Q: The target is a peptidase A2 domain-containing protein from a Planctomycetota bacterium.

Target sequence: MLRFPYLSEKLLGPPSPAFPGAKVKFRPLVPLTIRGLGGAWQFSRALLDSGADDSVFPLGTASHLGAIFRPDTGQRVRWRGQLYPLRFGDVELLLTDNIASYRWPALVAFSPAPLAYPLLGYGGCLQFFDVRFRGDDRVVEIESNHAFPGHP

Starting minibinder: MSVEEKLEKILEKMKKASNVEEARKVMQEFLKLYAEEEDEENKKIMIKYFEKLEKILDEIQAKEQ

A: The structures and binding effects here are all computed, and none has been tested experimentally.

Q: Is predicted binding worse or better than the starting design's with the binder swaps p.Arg24His, p.Glu51Tyr and p.Leu57Ile?

A: Much worse, so the start remains the running best. There, Arg24 on the binder's second helix rests against target Ile68. On the third helix, Glu51 grazes target Pro85 and Leu57 has no lasting contact. The mutant cannot be placed reliably, leaving its new contacts unknown.

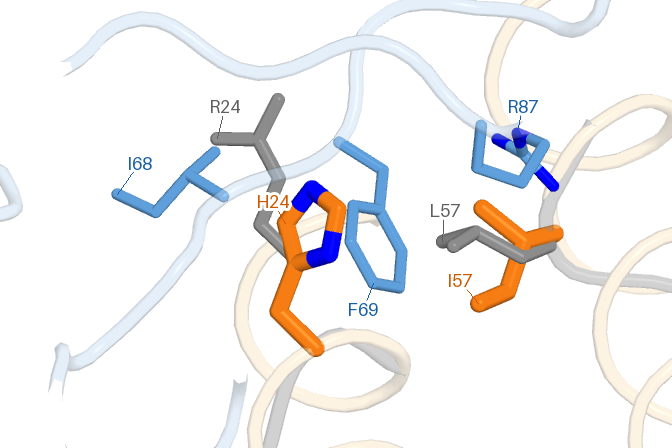
Swaps p.Arg24His and p.Leu57Ile overlaid on the earlier pose near target Ile68, Phe69 and Arg87, with old side chains gray, new ones orange and target residues blue. These views use one predicted model apiece and draw its polar contacts as dashes; the text goes by what most predictions agree on, which may be fewer bonds.

Q: After p.Arg24Trp, p.Gln28Asn and p.Ile47Trp, is the binder expected to bind more or less avidly?

A: Far less avidly, with no dependable binding position. Binder Gln28 normally hydrogen-bonds to the backbone of target Ala67, while Ile47 lies against target Tyr84 and Pro112. Shortening one side chain while adding two bulky indoles may spoil the fit.

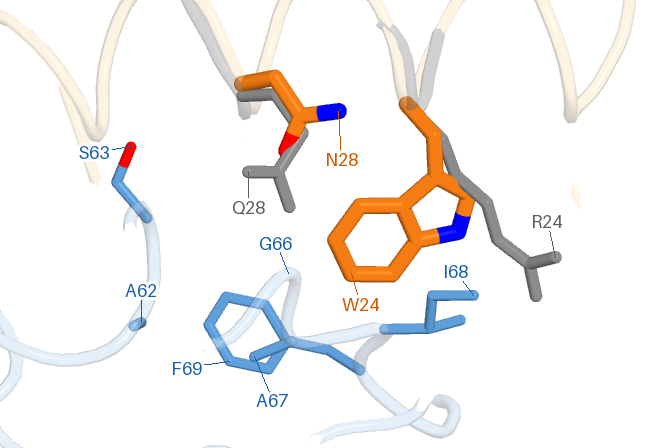
Swaps p.Arg24Trp and p.Gln28Asn overlaid on the earlier pose near target Ala67 and Ile68.

Q: True or false: with p.Leu31Trp, p.Tyr34Met and p.Asp58Thr, predicted binding falls below the running best's.

A: True, far below, and the placement is uncertain. Binder Leu31 nestles among target Leu59, Ala62, Ser63 and Phe69, and Tyr34 covers target Leu59 and Gly60. Binder Asp58 forms a salt bridge with target Arg87, which neutral threonine cannot do. Any of these changes could be responsible.

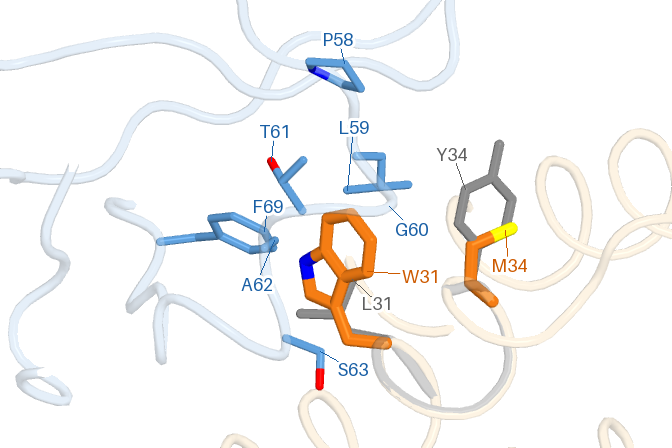
Swaps p.Leu31Trp and p.Tyr34Met overlaid on the earlier pose near target Leu59, Gly60 and Phe69.

Q: Does modeled binding get worse or better with p.Leu31Phe, p.Glu54Tyr and p.Leu57Ala?

A: Much worse, and no convincing complex emerges. Binder Glu54 pairs with target Arg87, though it also sits near negatively charged target Asp72. Tyrosine removes that charge and adds bulk, while a rigid phenyl ring may fit poorly in Leu31's place.

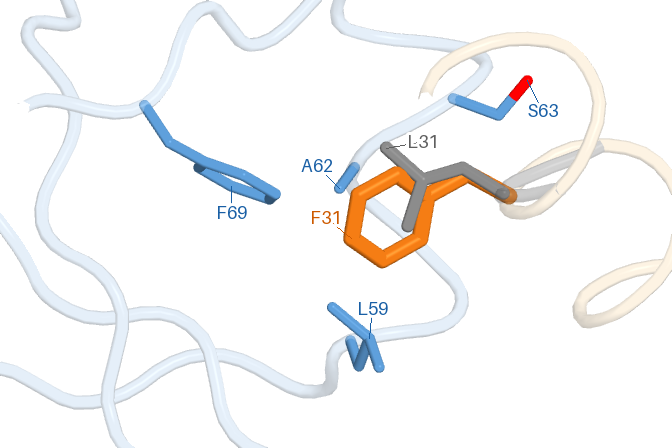
Swap p.Leu31Phe overlaid on the earlier pose among target Leu59, Ala62, Ser63 and Phe69.

Q: Do p.Gln28Trp, p.Leu31Met and p.Glu51Tyr make predicted binding more or less avid?

A: Far less avid, with the binder's position unresolved. Methionine keeps binder position 31 hydrophobic but lacks leucine's branched shape. With large rings arriving at 28 and 51 too, the cause cannot be singled out.

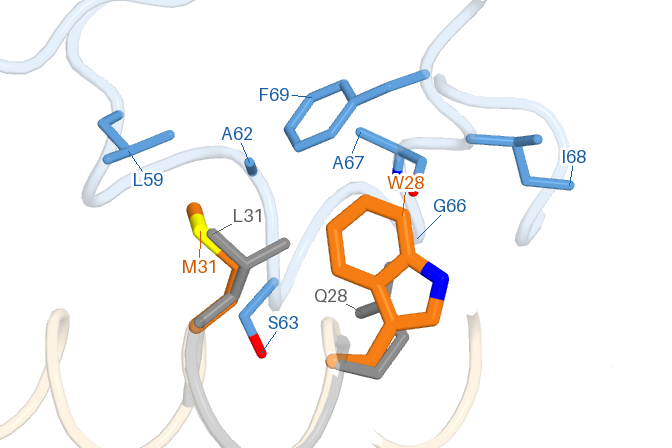
Swaps p.Leu31Met and p.Gln28Trp overlaid on the earlier pose near target Leu59, Ala67 and Phe69.

Q: True or false: with p.Arg24Phe, p.Glu51Leu and p.Glu54Asp, the binder is expected to bind less well than the running best.

A: True, by a wide margin. Aspartate keeps the charge at binder position 54 but has less reach, so it might pair poorly with target Arg87 while still repelling target Asp72. Without a trustworthy complex, that is conjecture, and the two hydrophobic swaps could matter as much.

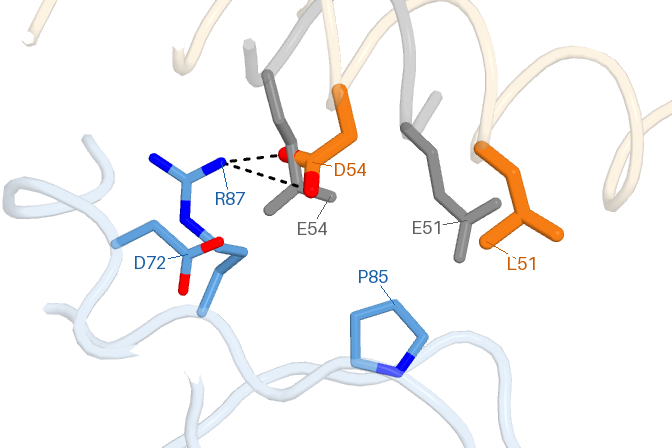
Swaps p.Glu54Asp and p.Glu51Leu near target Asp72, Pro85 and Arg87.

Q: Is the binding prediction worse or better with p.Glu40Pro, p.Lys48Glu and p.Glu54Ser?

A: Better, and this mutant becomes the running best. Binder Ser54 replaces the salt bridge to target Arg87 with a hydrogen bond and puts no negative charge beside target Asp72. Binder Gln28 also gains contact with target Gly66. Relief of repulsion is a plausible explanation, although positions 40 and 48, with no steady target contact before or after, could help indirectly.

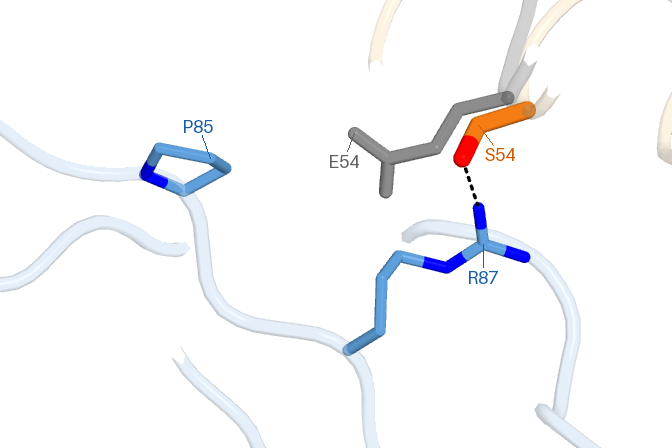
Swap p.Glu54Ser beside target Pro85 and Arg87.

Q: After p.Met27Phe, p.Leu31Thr and p.Glu51Trp, is modeled binding more or less avid?

A: Far less avid, with no reliable docking. In the running best, binder Met27 joins Leu31 against target Phe69, and Glu51 touches target Pro85 and forms a salt bridge with target Arg76. Smaller, polar threonine may leave the hydrophobic patch poorly filled, and the new rings may crowd their surroundings.

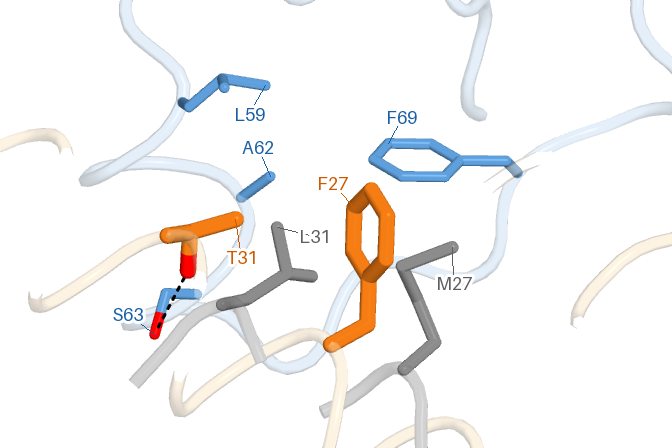
Swaps p.Leu31Thr and p.Met27Phe near target Leu59 and Phe69.

Q: True or false: p.Tyr34Trp, p.Ile47Met and p.Phe50Ser leave the binder predicted to bind less well than the running best.

A: True, much less well, and its placement is doubtful. Binder Phe50 spans target Leu59, Phe69, Pro85 and Arg87, a surface serine is too small to cover. The other swaps reshape two binder residues that meet target Pro112, so the damage may be shared.

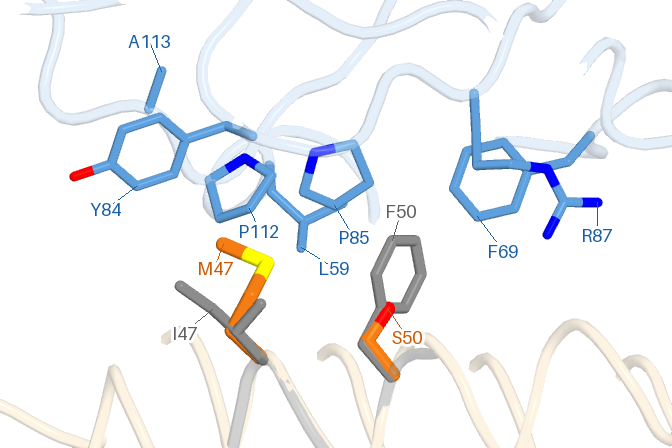
Swaps p.Ile47Met and p.Phe50Ser overlaid on the earlier pose near target Phe69, Tyr84, Pro85 and Pro112.

Q: Is binding predicted to be worse or better with p.Val3Ile, p.Gln28Asn and p.Gln61Arg?

A: Worse. Binder Asn28 loses glutamine's contacts with target Gly66 and Ala67 and only brushes target Ser63, while Leu31 comes away from target Ala62 and Ser63. Binder Gln61 merely skimmed target Phe69, whereas Arg61 hydrogen-bonds to its backbone and leans on target Pro71, albeit near positively charged target Arg87. Position 3 stays off the interface. The losses along the second helix seem to outweigh the new contacts.

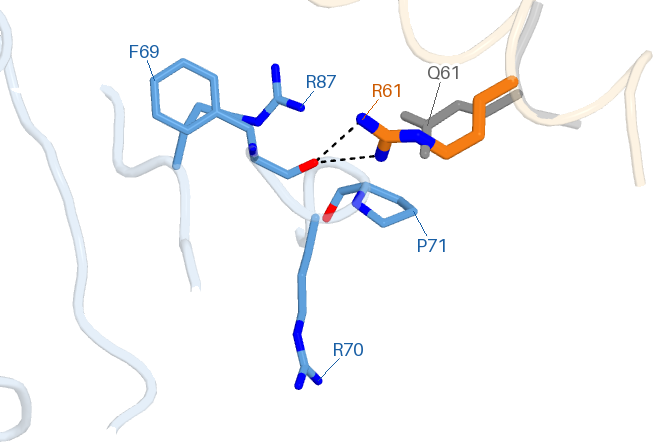
Swap p.Gln61Arg near target Phe69, Pro71 and Arg87.

Q: With p.Arg24Asn, p.Gln61Arg and p.Lys63Ala, should the binder bind more or less avidly?

A: More avidly, by the prediction, making this the running best. Binder Arg61 again reaches target Pro71 and the Phe69 backbone, now without the losses on the second helix. Asn24 keeps the contact with target Ile68, and position 63 has no steady partner either way. Arginine's long reach and hydrogen-bond donors probably suit this loop, though its contribution is not isolated.

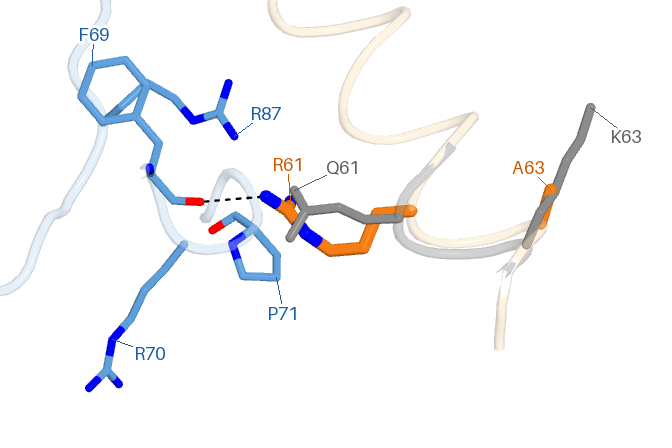
Swaps p.Gln61Arg and p.Lys63Ala, with target Phe69, Pro71 and Arg87.

Q: True or false: with p.Ala35Gln and p.Asp58Glu, expected binding no longer matches the running best's.

A: True, it is far weaker. Binder Gln35 keeps alanine's contact with target Gly60 and adds hydrogen bonds to target Ser63 and His64. Glu58 keeps the hydrogen bond to the target's Asp72 backbone and meets Pro71, but loses the salt bridge to Arg87. That bridge may be worth more than the added contacts, or glutamine may be awkward in alanine's space.

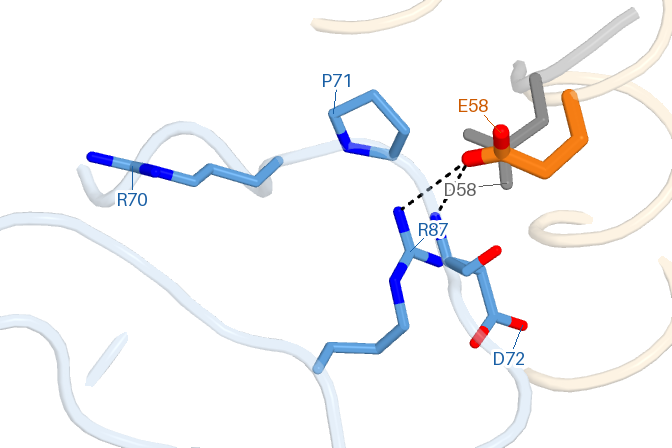
Swap p.Asp58Glu near target Pro71, Asp72 and Arg87.

Q: Is modeled binding worse or better with p.Gln28Tyr, p.Tyr34Leu and p.Arg61Trp?

A: Much worse. Binder Tyr28 retains the hydrogen bond to target Ala67 but trades Gly66 for Ser63. Leu34 holds target Leu59 and loses Gly60. Trp61 keeps target Pro71 without arginine's backbone hydrogen bond, and binder Phe50 parts from target Phe69. Together these suggest a looser fit along both helices.

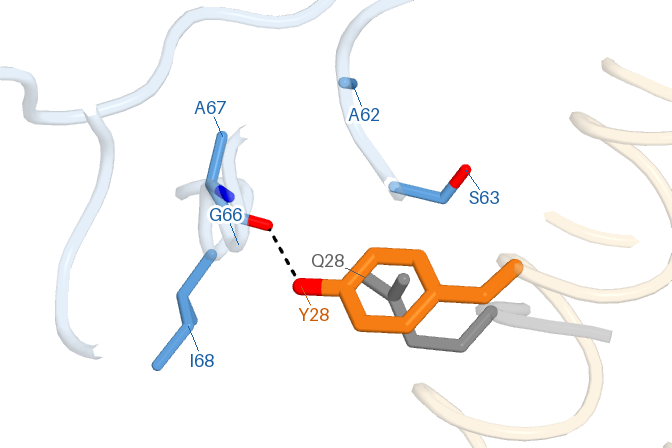
Swap p.Gln28Tyr near target Ser63, Gly66 and Ala67.

Q: After p.Gln28Asn and p.Leu31Lys, is the predicted binding more or less avid?

A: Far less avid, with no credible arrangement. Lysine brings a charge to the largely nonpolar site around target Leu59 and Phe69, where burying it would be costly. Asn28 appeared earlier in a milder setback, which casts suspicion on lysine, although that mutant differed elsewhere too.

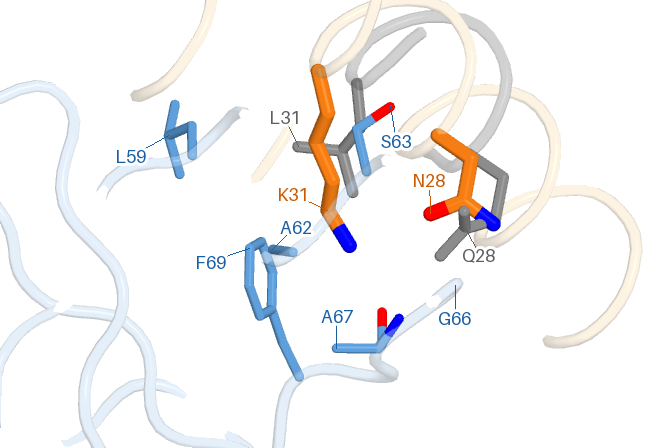
Swaps p.Leu31Lys and p.Gln28Asn near target Leu59, Ala67 and Phe69.

Q: True or false: with p.Phe30Tyr and p.Glu51Val, the binder is predicted to bind less well than the running best.

A: False; it is predicted to bind better and becomes the running best. Binder Val51 gives up the salt bridge to target Arg76 but stays against Pro85, and neighboring binder Phe50 gains target Pro112. Position 30 just grazes target Leu59 with either ring. A compact nonpolar side chain may sit well against proline, though either swap could be responsible.

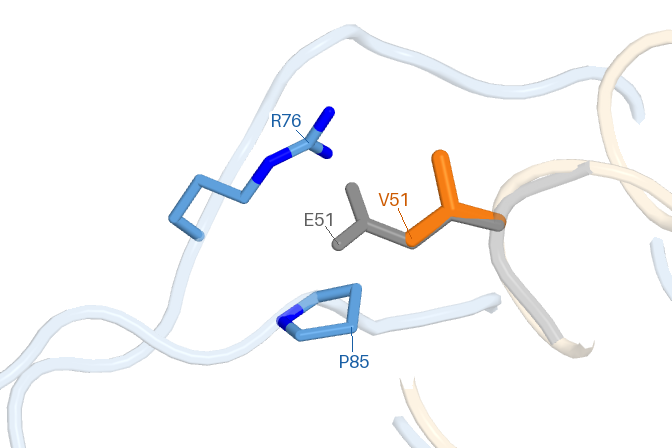
Swap p.Glu51Val near target Arg76 and Pro85.

Q: Do p.Tyr34Phe, p.Phe50Met and p.Leu57Trp make computed binding worse or better?

A: Much worse, and the mutant has no well-defined position. Binder residue 34 loses its hydroxyl, while 57, previously just brushing target Arg87, grows considerably. Flexible methionine may be a poor substitute for Phe50's broad, flat ring, which reaches from target Phe69 to Pro112.

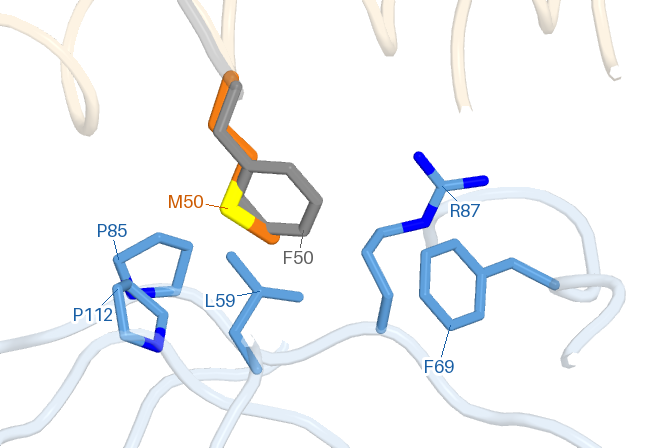
Swap p.Phe50Met among target Leu59, Phe69, Pro85, Arg87 and Pro112.

Q: After p.Lys16Asn and p.Gln28His, does the modeled binder bind more or less avidly?

A: Apparently neither; predicted binding looks about the same, and the running best stays. Binder position 16, on the first helix, has no steady target contact either way. His28 only skims target Ser63 and Gly66 and lacks the hydrogen bond to Ala67. That bond therefore seems dispensable here, and its loss alone is unlikely to explain the Asn28 results.

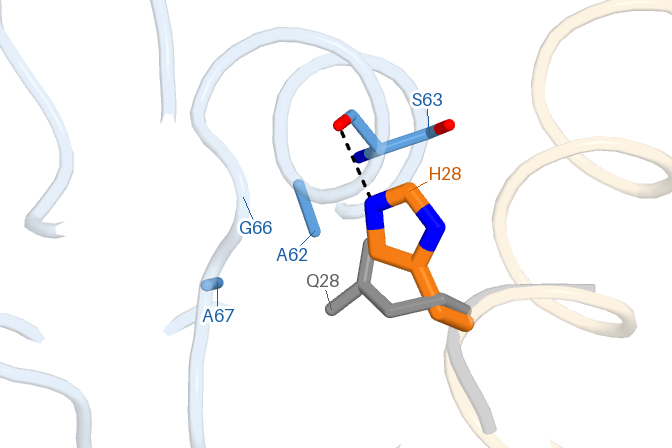
Swap p.Gln28His near target Ser63, Gly66 and Ala67.

Q: True or false: with p.Met27Leu, p.Leu31Ala and p.Phe50Leu, predicted binding drops below the running best's.

A: True, steeply, and no dependable complex forms in the prediction. All three original binder residues touch target Phe69, and Leu31 and Phe50 also share target Leu59. The replacements are nonpolar but shorter or smaller, suggesting that this patch needs the right shape as well as hydrophobicity.

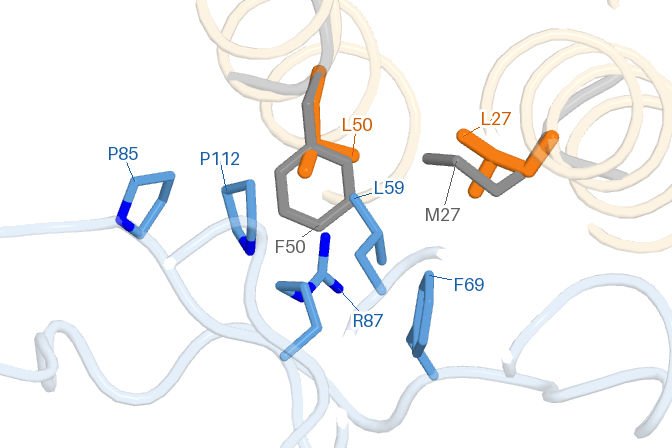
Swaps p.Phe50Leu and p.Met27Leu overlaid on the earlier pose near target Leu59, Phe69 and Pro85.

Q: Is expected binding worse or better with p.Lys32Ala, p.Leu57Tyr and p.Arg61Val?

A: Much worse. Binder Val61 loses arginine's hold on target Phe69 and Pro71, probably for lack of reach. Tyr57 makes only glancing contact with target Ile68, Phe69 and Arg87, and position 32 still just brushes target Ser63. Binder Phe50, Val51 and Ser54 also lose close contact with target Pro112, Pro85 and Arg87, respectively, hinting that the third helix sits less snugly.

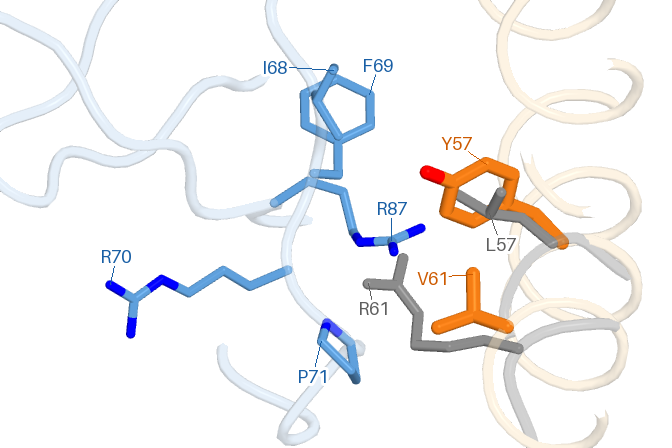
Swaps p.Arg61Val and p.Leu57Tyr near target Ile68, Phe69, Pro71 and Arg87.

Q: Which design comes out best overall?

A: The one carrying p.Arg24Asn, p.Phe30Tyr, p.Glu40Pro, p.Lys48Glu, p.Glu51Val, p.Glu54Ser, p.Gln61Arg and p.Lys63Ala. It is predicted to bind far better than the start, with a confidently modeled interface.

Its sequence is: MSVEEKLEKILEKMKKASNVEEANKVMQEYLKLYAEEEDPENKKIMIEYFVKLSKILDEIRAAEQ

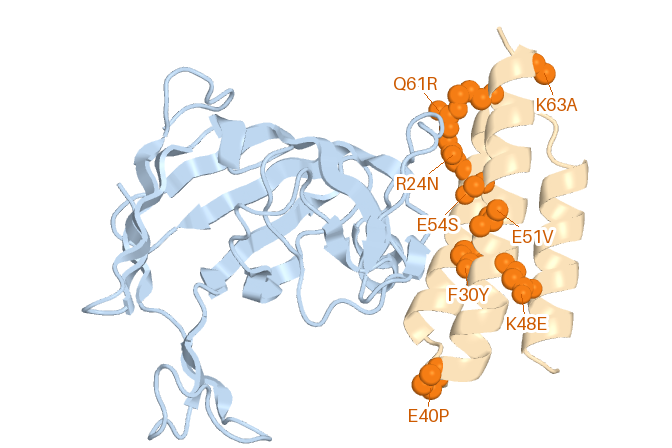
The whole final complex, with the target pale blue, the binder pale orange and side chains differing from the start as orange spheres.

Q: What does this target want from a binder?

A: The predictions favor a closely fitted hydrophobic center: binder Met27, Leu31, Tyr34 and Phe50 over target Leu59 and Phe69, with Ile47 and compact Val51 against target Pro85 and small Ala35 against target Gly60. Every mutant altering 27, 31, 34, 47 or 50 fares far worse, though always with several swaps at once.

Around that center, they favor binder Asp58 paired with target Arg87, small neutral Ser54 hydrogen-bonding to the same arginine, and long Arg61 reaching the target's Phe69 backbone and Pro71. Binder position 28 accepts glutamine or histidine.

They argue against charge or a changed shape at binder position 31, anything smaller at 50, lengthening 35 and 58 together, and new bulky rings at 24, 28, 51 or 57. Extra contacts alone do not guarantee better predicted binding, and salt bridges differ: improved designs give up those at binder positions 51 and 54, but all keep the one at 58.